A nanobody against a RelE/ParE family toxin

The starting design was a nanobody, modelled with its CDR3 loop lying along a strand of the target, a type II toxin-antitoxin system RelE/ParE family toxin, and its framework against a neighbouring loop. All structures and binding effects here were predicted by computation, and none is an experimental finding.

Target sequence: MRLFMFTSQAKDDLHAFAGDEAGSKLPSKYAPWGLTGTLGSRESPPHKFPRKAIEQAISTDGFQLWRMKSKG

Starting nanobody: DVQLVESGGGLVHPGGSLRLSCAASGRTSDIPLMGWFRQAPGKDREFVAAIRLSSDNTYYADSVQGRFTISRDNDKNSVYLQMNSLKPEDTAVYYCAAADPSETQHLLYFPDYWGRGTQVTVSS

A model of the two together, with the target as the first chain:
Amino acid sequence: MRLFMFTSQAKDDLHAFAGDEAGSKLPSKYAPWGLTGTLGSRESPPHKFPRKAIEQAISTDGFQLWRMKSKG
Amino acid sequence: DVQLVESGGGLVHPGGSLRLSCAASGRTSDIPLMGWFRQAPGKDREFVAAIRLSSDNTYYADSVQGRFTISRDNDKNSVYLQMNSLKPEDTAVYYCAAADPSETQHLLYFPDYWGRGTQVTVSS
Repeated sequence: MRLFMFTSQAKDDLHAFAGDEAGSKLPSKYAPWGLTGTLGSRESPPHKFPRKAIEQAISTDGFQLWRMKSKG
Repeated sequence: DVQLVESGGGLVHPGGSLRLSCAASGRTSDIPLMGWFRQAPGKDREFVAAIRLSSDNTYYADSVQGRFTISRDNDKNSVYLQMNSLKPEDTAVYYCAAADPSETQHLLYFPDYWGRGTQVTVSS
């Protein structure tokens, strides 16, 4: 499954994986979304996030959000 | 606010085992997701494992799948990471992390609270 990567232009440090290039199922609460890249079916996600869990979330919810911002 | 305290780190030989613990305190009844990240010197922080506290669904990085097991106490917001078959590349500071329930229910890796970290060293 090819993954499409997005970054929210409205909420700082908020990112998403989606199943389509248009990001048609991304939550409107954090729109607009900018496409930042793609991952082919054998490419590893950033920070070693588990591809299987991401694909399951896309299948169930249409997207998987992620964030790595630390308070400290 | 949530405070996270890790314990159980140490020095172990390759092939050995360690059990990490993380105790959450403060406003803990609403935490939807807890997990573990690690950071080796000079490298980016990386995901290790997570558990969704509402469902007990578990998630693992590919590099630890089958070797590490995340679990939790039924009555407490404490999580554990059982680390078996340890390798030198597992050497890192391990951080407990928890998501803030007010952010979003769909974030798998959305740590808003971090522990201070516990050192794990795997050396022959």

Numbering is sequential along each chain rather than by an antibody scheme. The binder's framework residues Phe37 and Phe47 rested on target Phe49, while its CDR3 residues 106 to 109 touched target Asp61, Phe63 to Trp66, and Phe49. Each variant was made from the best design so far, called the parent.

1. Once tyrosine 109 to phenylalanine was made in CDR3, the predicted interaction strengthened. Tyr109 had packed against target Phe49. Phe109 also reached target Pro50 and Trp66 and formed a backbone hydrogen bond with Arg67. Losing the hydroxyl probably let the ring settle better among these nonpolar neighbours. This variant became the parent.

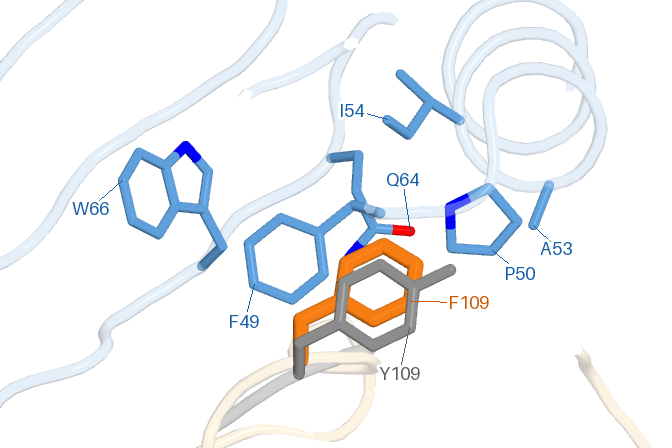
Tyrosine 109 to phenylalanine near target Phe49, Pro50 and Trp66, with the old side chain gray, the new one orange and target residues blue. These views use one predicted model apiece and draw its polar contacts as dashes; the text goes by what most predictions agree on, which may be fewer bonds.

2. The effect of histidine 106 to asparagine, also in CDR3, was predicted engagement comparable to the parent's. Asn106 still touched target Phe63 but lacked the backbone hydrogen bond to Gln64, apparently at little cost. The parent stayed.

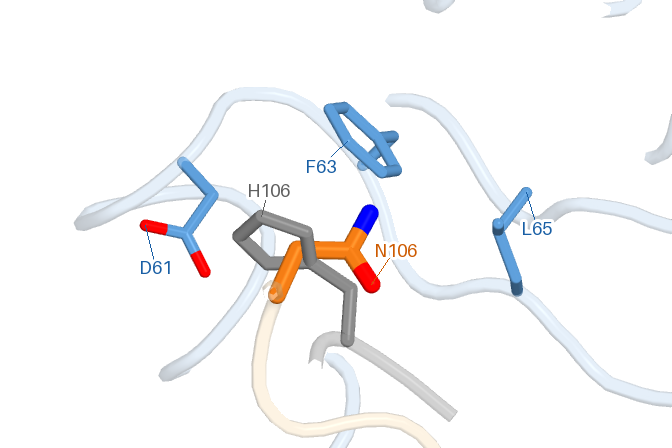
Histidine 106 to asparagine, with target Asp61, Phe63 and Leu65.

3. Next came leucine 107 to threonine, and predicted binding held. Leu107 had leaned on target Leu65, whereas the smaller, more polar threonine only grazed Gln64. That hydrophobic contact seemed dispensable, and the parent was unchanged.

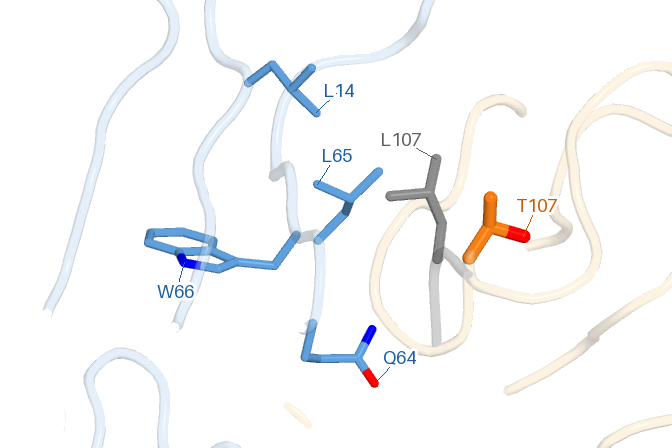
Leucine 107 to threonine, with target Gln64, Leu65 and Trp66.

4. With histidine 106 to tyrosine, leucine 108 to threonine, phenylalanine 109 to leucine and phenylalanine 110 to proline, the predicted interaction was severely undermined. These positions had touched the target from Phe63 to Arg67, and the variant could not be placed reliably. Proline might have distorted the loop, but no replacement could be blamed individually.

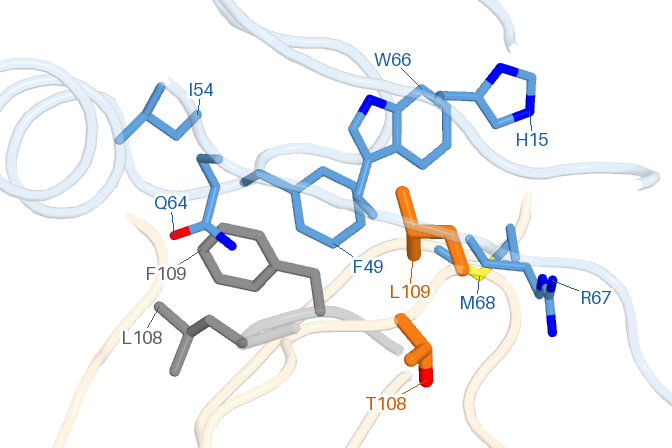
Phenylalanine 109 to leucine and leucine 108 to threonine, laid onto the parent's pose near target Phe49, Gln64 and Trp66.

5. For phenylalanine 110 to aspartate, predicted engagement fell below the parent's. The ring had lain against target Arg67. Although aspartate can pair with arginine, no dependable pose emerged, suggesting that nonpolar contact mattered more here than opposite charge.

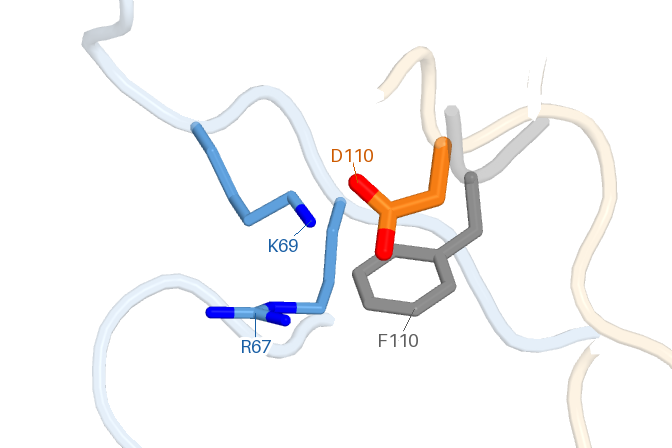
Phenylalanine 110 to aspartate, with target Arg67 and Lys69.

6. Glutamate 103 to aspartate, leucine 107 to lysine, leucine 108 to serine and phenylalanine 110 to arginine came together, and predicted binding worsened greatly. The parent's Glu103 had a salt bridge to target Lys11, and the other positions packed on target Leu65, Gln64 and Arg67. The variant's placement was uncertain. Stripping so much nonpolar surface from CDR3 was a plausible cause.

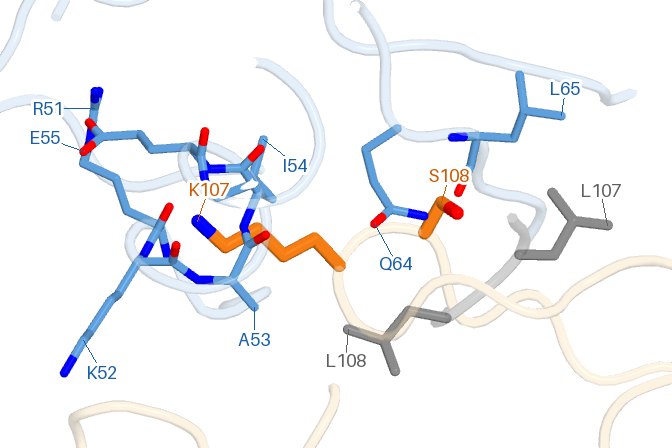
Leucine 108 to serine and leucine 107 to lysine, laid onto the parent's pose near target Gln64 and Leu65.

7. Once phenylalanine 109 to aspartate was made, the predicted interaction weakened drastically. The ring had sat among target Phe49, Pro50 and Trp66, and without it no convincing complex was modelled. A short, charged side chain presumably could neither fill that site nor afford to shed its water there.

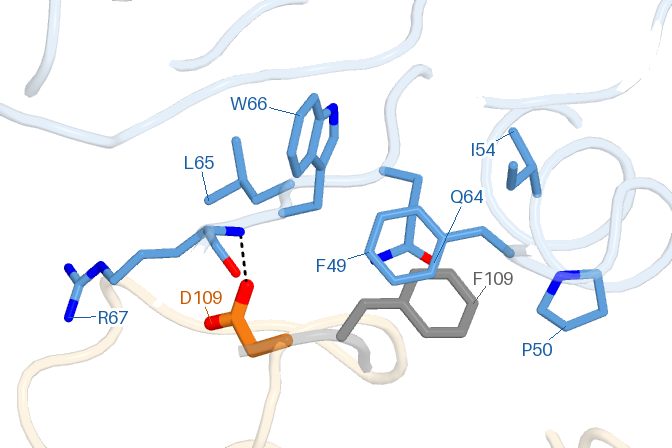
Phenylalanine 109 to aspartate, with target Phe49, Pro50 and Trp66.

8. The effect of proline 101 to lysine, threonine 104 to aspartate, phenylalanine 110 to leucine and proline 111 to phenylalanine, all in CDR3, was greatly improved predicted engagement. Position 101 made no lasting contact either way. Asp104 hydrogen-bonded to target Tyr30, which threonine had only brushed. Leu110 extended the packing from target Arg67 to Leu65 and Trp66. Where Pro111 had scarcely made contact, Phe111 formed backbone hydrogen bonds with target Arg67 and Lys69, and binder Asp112 now rested on Lys69.

Proline has no amide hydrogen to donate, so its removal may have helped the backbones pair, though the credit belonged to the whole set. This became the parent.

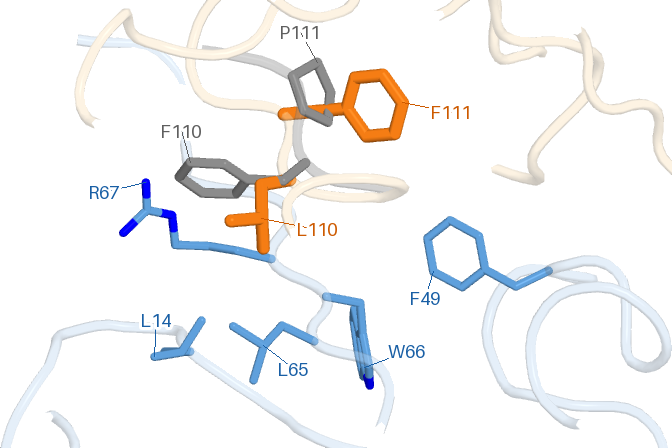
Phenylalanine 110 to leucine and proline 111 to phenylalanine, with target Leu65, Trp66 and Arg67.

9. Then came leucine 108 to phenylalanine, phenylalanine 109 to tryptophan, leucine 110 to alanine and aspartate 112 to lysine, and predicted binding worsened. Trp109 kept most of the old ring's contacts, but Phe108 left target Gln64 and Ala110 gave up Leu65 and Trp66. Lys112 lost the aspartate's salt bridge to target Arg67. Reduced packing and reversed charge could both have contributed.

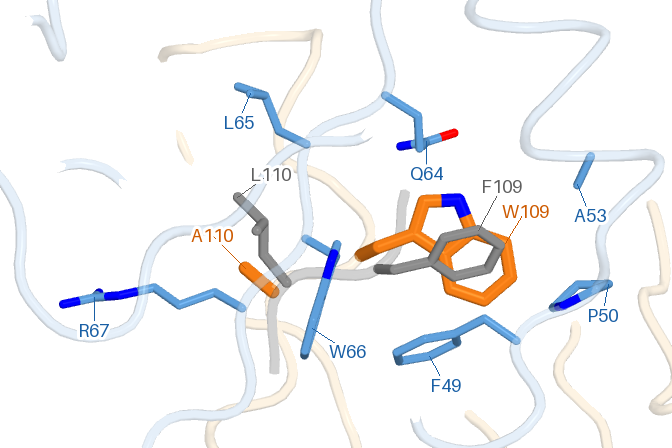
Phenylalanine 109 to tryptophan and leucine 110 to alanine, with target Phe49, Leu65, Trp66 and Arg67.

10. With histidine 106 to asparagine, phenylalanine 109 to histidine, phenylalanine 111 to tryptophan and aspartate 112 to glutamate, the predicted interaction was badly undermined. Asn106 gained hydrogen bonds around target Gln64, and Glu112 formed salt bridges to Arg67 and Lys69. However, His109 lost the packing around target Phe49 and Trp66, and Trp111 touched Met68 but lost the backbone bond to Lys69. The added polar contacts apparently could not compensate.

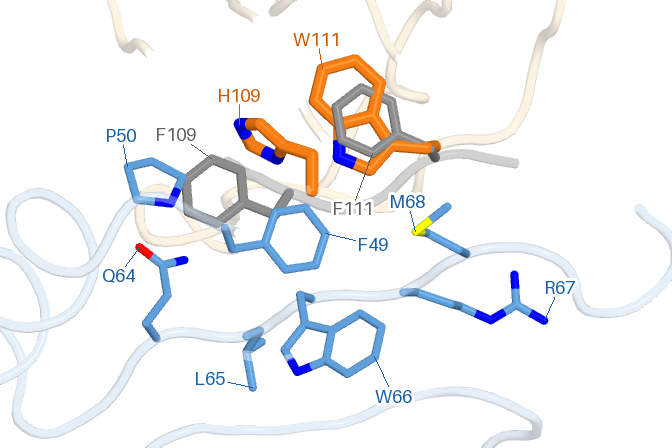
Phenylalanine 109 to histidine and phenylalanine 111 to tryptophan, with target Phe49, Trp66 and Met68.

11. For histidine 106 to asparagine alone, now on the newer parent, predicted engagement was essentially unchanged. His106 had touched target Asp61 and Phe63, while Asn106 had no persistent partner. This suggested that the previous variant's loss arose mainly from its other replacements. The parent stayed.

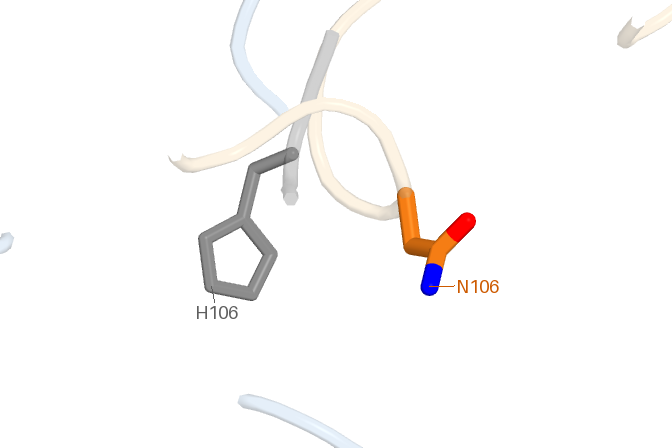
Histidine 106 to asparagine, with the old binder laid onto the new pose and no target residue close enough to draw.

12. In CDR2, the replacement was tyrosine 59 to valine, and predicted binding improved. Tyr59 had only skimmed target Ala53, whereas Val59 packed against Pro50. A compact nonpolar group probably fitted better beside the proline ring. Binder Glu103 also gained a salt bridge to target Lys29. This variant became the parent.

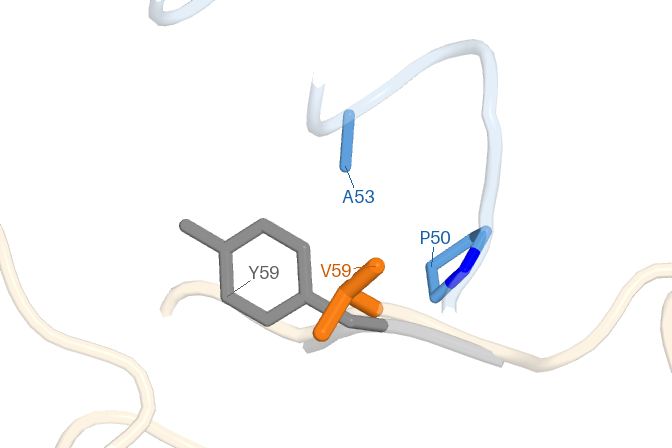
Tyrosine 59 to valine, with target Pro50 and Ala53.

13. Once phenylalanine 111 to aspartate was made, the predicted interaction weakened sharply. Asp111 touched target Met68 and Lys69 and bonded to the Lys69 backbone, but the backbone-to-backbone pairing was gone. Binder Leu107 and Leu108 gained contacts, while Phe109 lost target Gln64 and Trp66, and Trp114 lost its hydrogen bond to Lys69. The loop seemed to have shifted unfavorably.

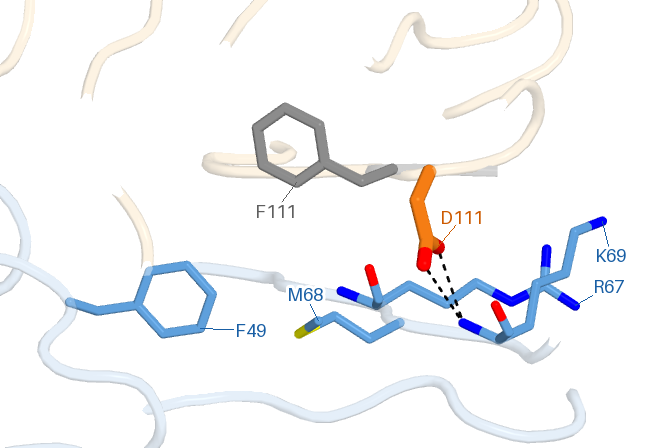
Phenylalanine 111 to aspartate, with target Arg67, Met68 and Lys69.

14. The effect of aspartate 112 to glutamate was reduced predicted engagement. The salt bridge to target Arg67 survived, but the packing on Lys69 did not. With the charge unchanged, the extra length was the likely problem.

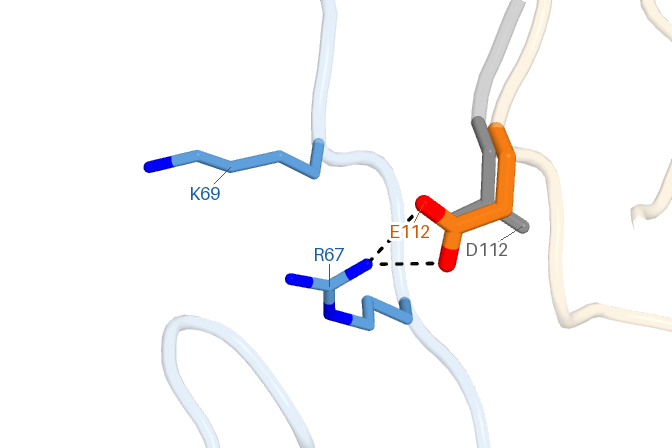
Aspartate 112 to glutamate, with target Arg67 and Lys69.

15. Next was aspartate 112 to glutamine, and predicted binding worsened. Longer and uncharged, glutamine lost the salt bridge and made only glancing contact with target Arg67 and Lys69. This basic patch appeared to prefer a short acid.

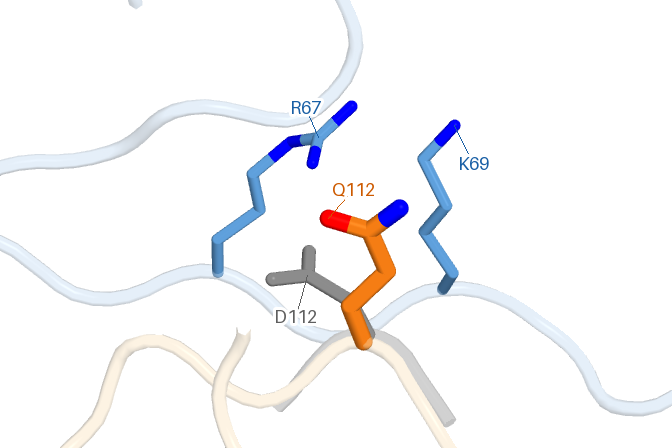
Aspartate 112 to glutamine, with target Arg67 and Lys69.

16. With phenylalanine 111 to isoleucine, the predicted interaction weakened. Both residues made the same backbone hydrogen bonds to target Arg67 and Lys69, so the contacts did not explain the difference. The parent stayed.

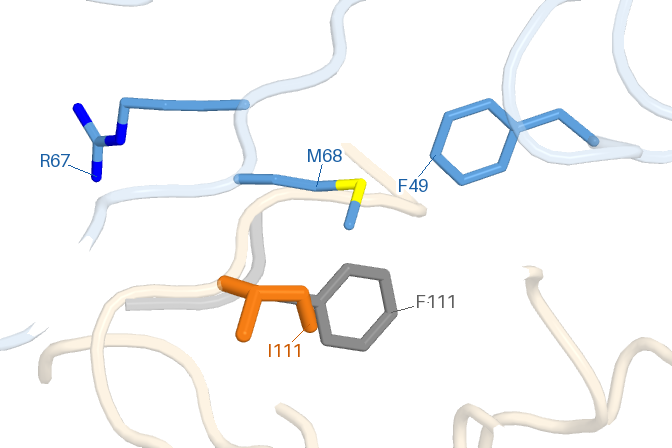
Phenylalanine 111 to isoleucine, with target Phe49, Arg67 and Met68.

The best design was variant 12, which carried Val59, Lys101, Asp104, Phe109, Leu110 and Phe111. It had a confidently modelled interface and was predicted to bind far better than the start.

Final nanobody: DVQLVESGGGLVHPGGSLRLSCAASGRTSDIPLMGWFRQAPGKDREFVAAIRLSSDNTVYADSVQGRFTISRDNDKNSVYLQMNSLKPEDTAVYYCAAADKSEDQHLLFLFDYWGRGTQVTVSS

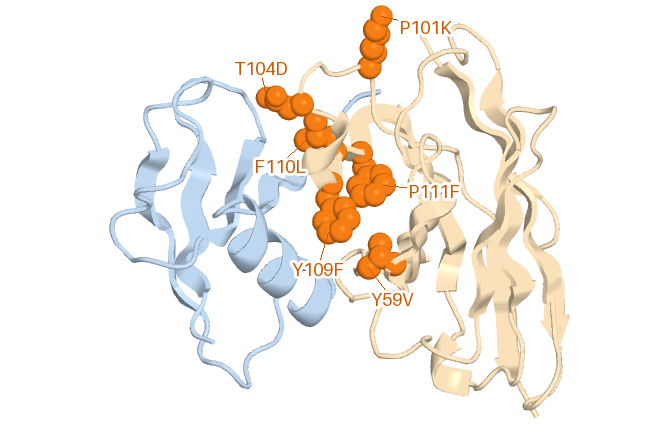
The final complex, with the target pale blue, the binder pale orange and side chains that differ from the start as orange spheres.

The predictions favored a binder whose CDR3 paired, backbone to backbone, with target Arg67 and Lys69. They favored phenylalanine at binder position 109, against target Phe49 and Trp66, a nonpolar residue such as leucine at 110, and phenylalanine over isoleucine or aspartate at 111. Position 112 was best served by aspartate, facing target Arg67 and Lys69, and position 59 by a compact valine beside target Pro50.

The binder's Phe37, Phe47 and Trp114 covered target Phe49 and Met68, while its Glu103 and Asp104 reached Lys29 and Tyr30, although none was tested alone. Positions 106 and 107 tolerated the smaller polar residues tried singly. The changes to avoid, by these predictions, were aspartate at 109, 110 or 111, a longer or uncharged residue at 112, and trading the central nonpolar packing for extra polar contacts.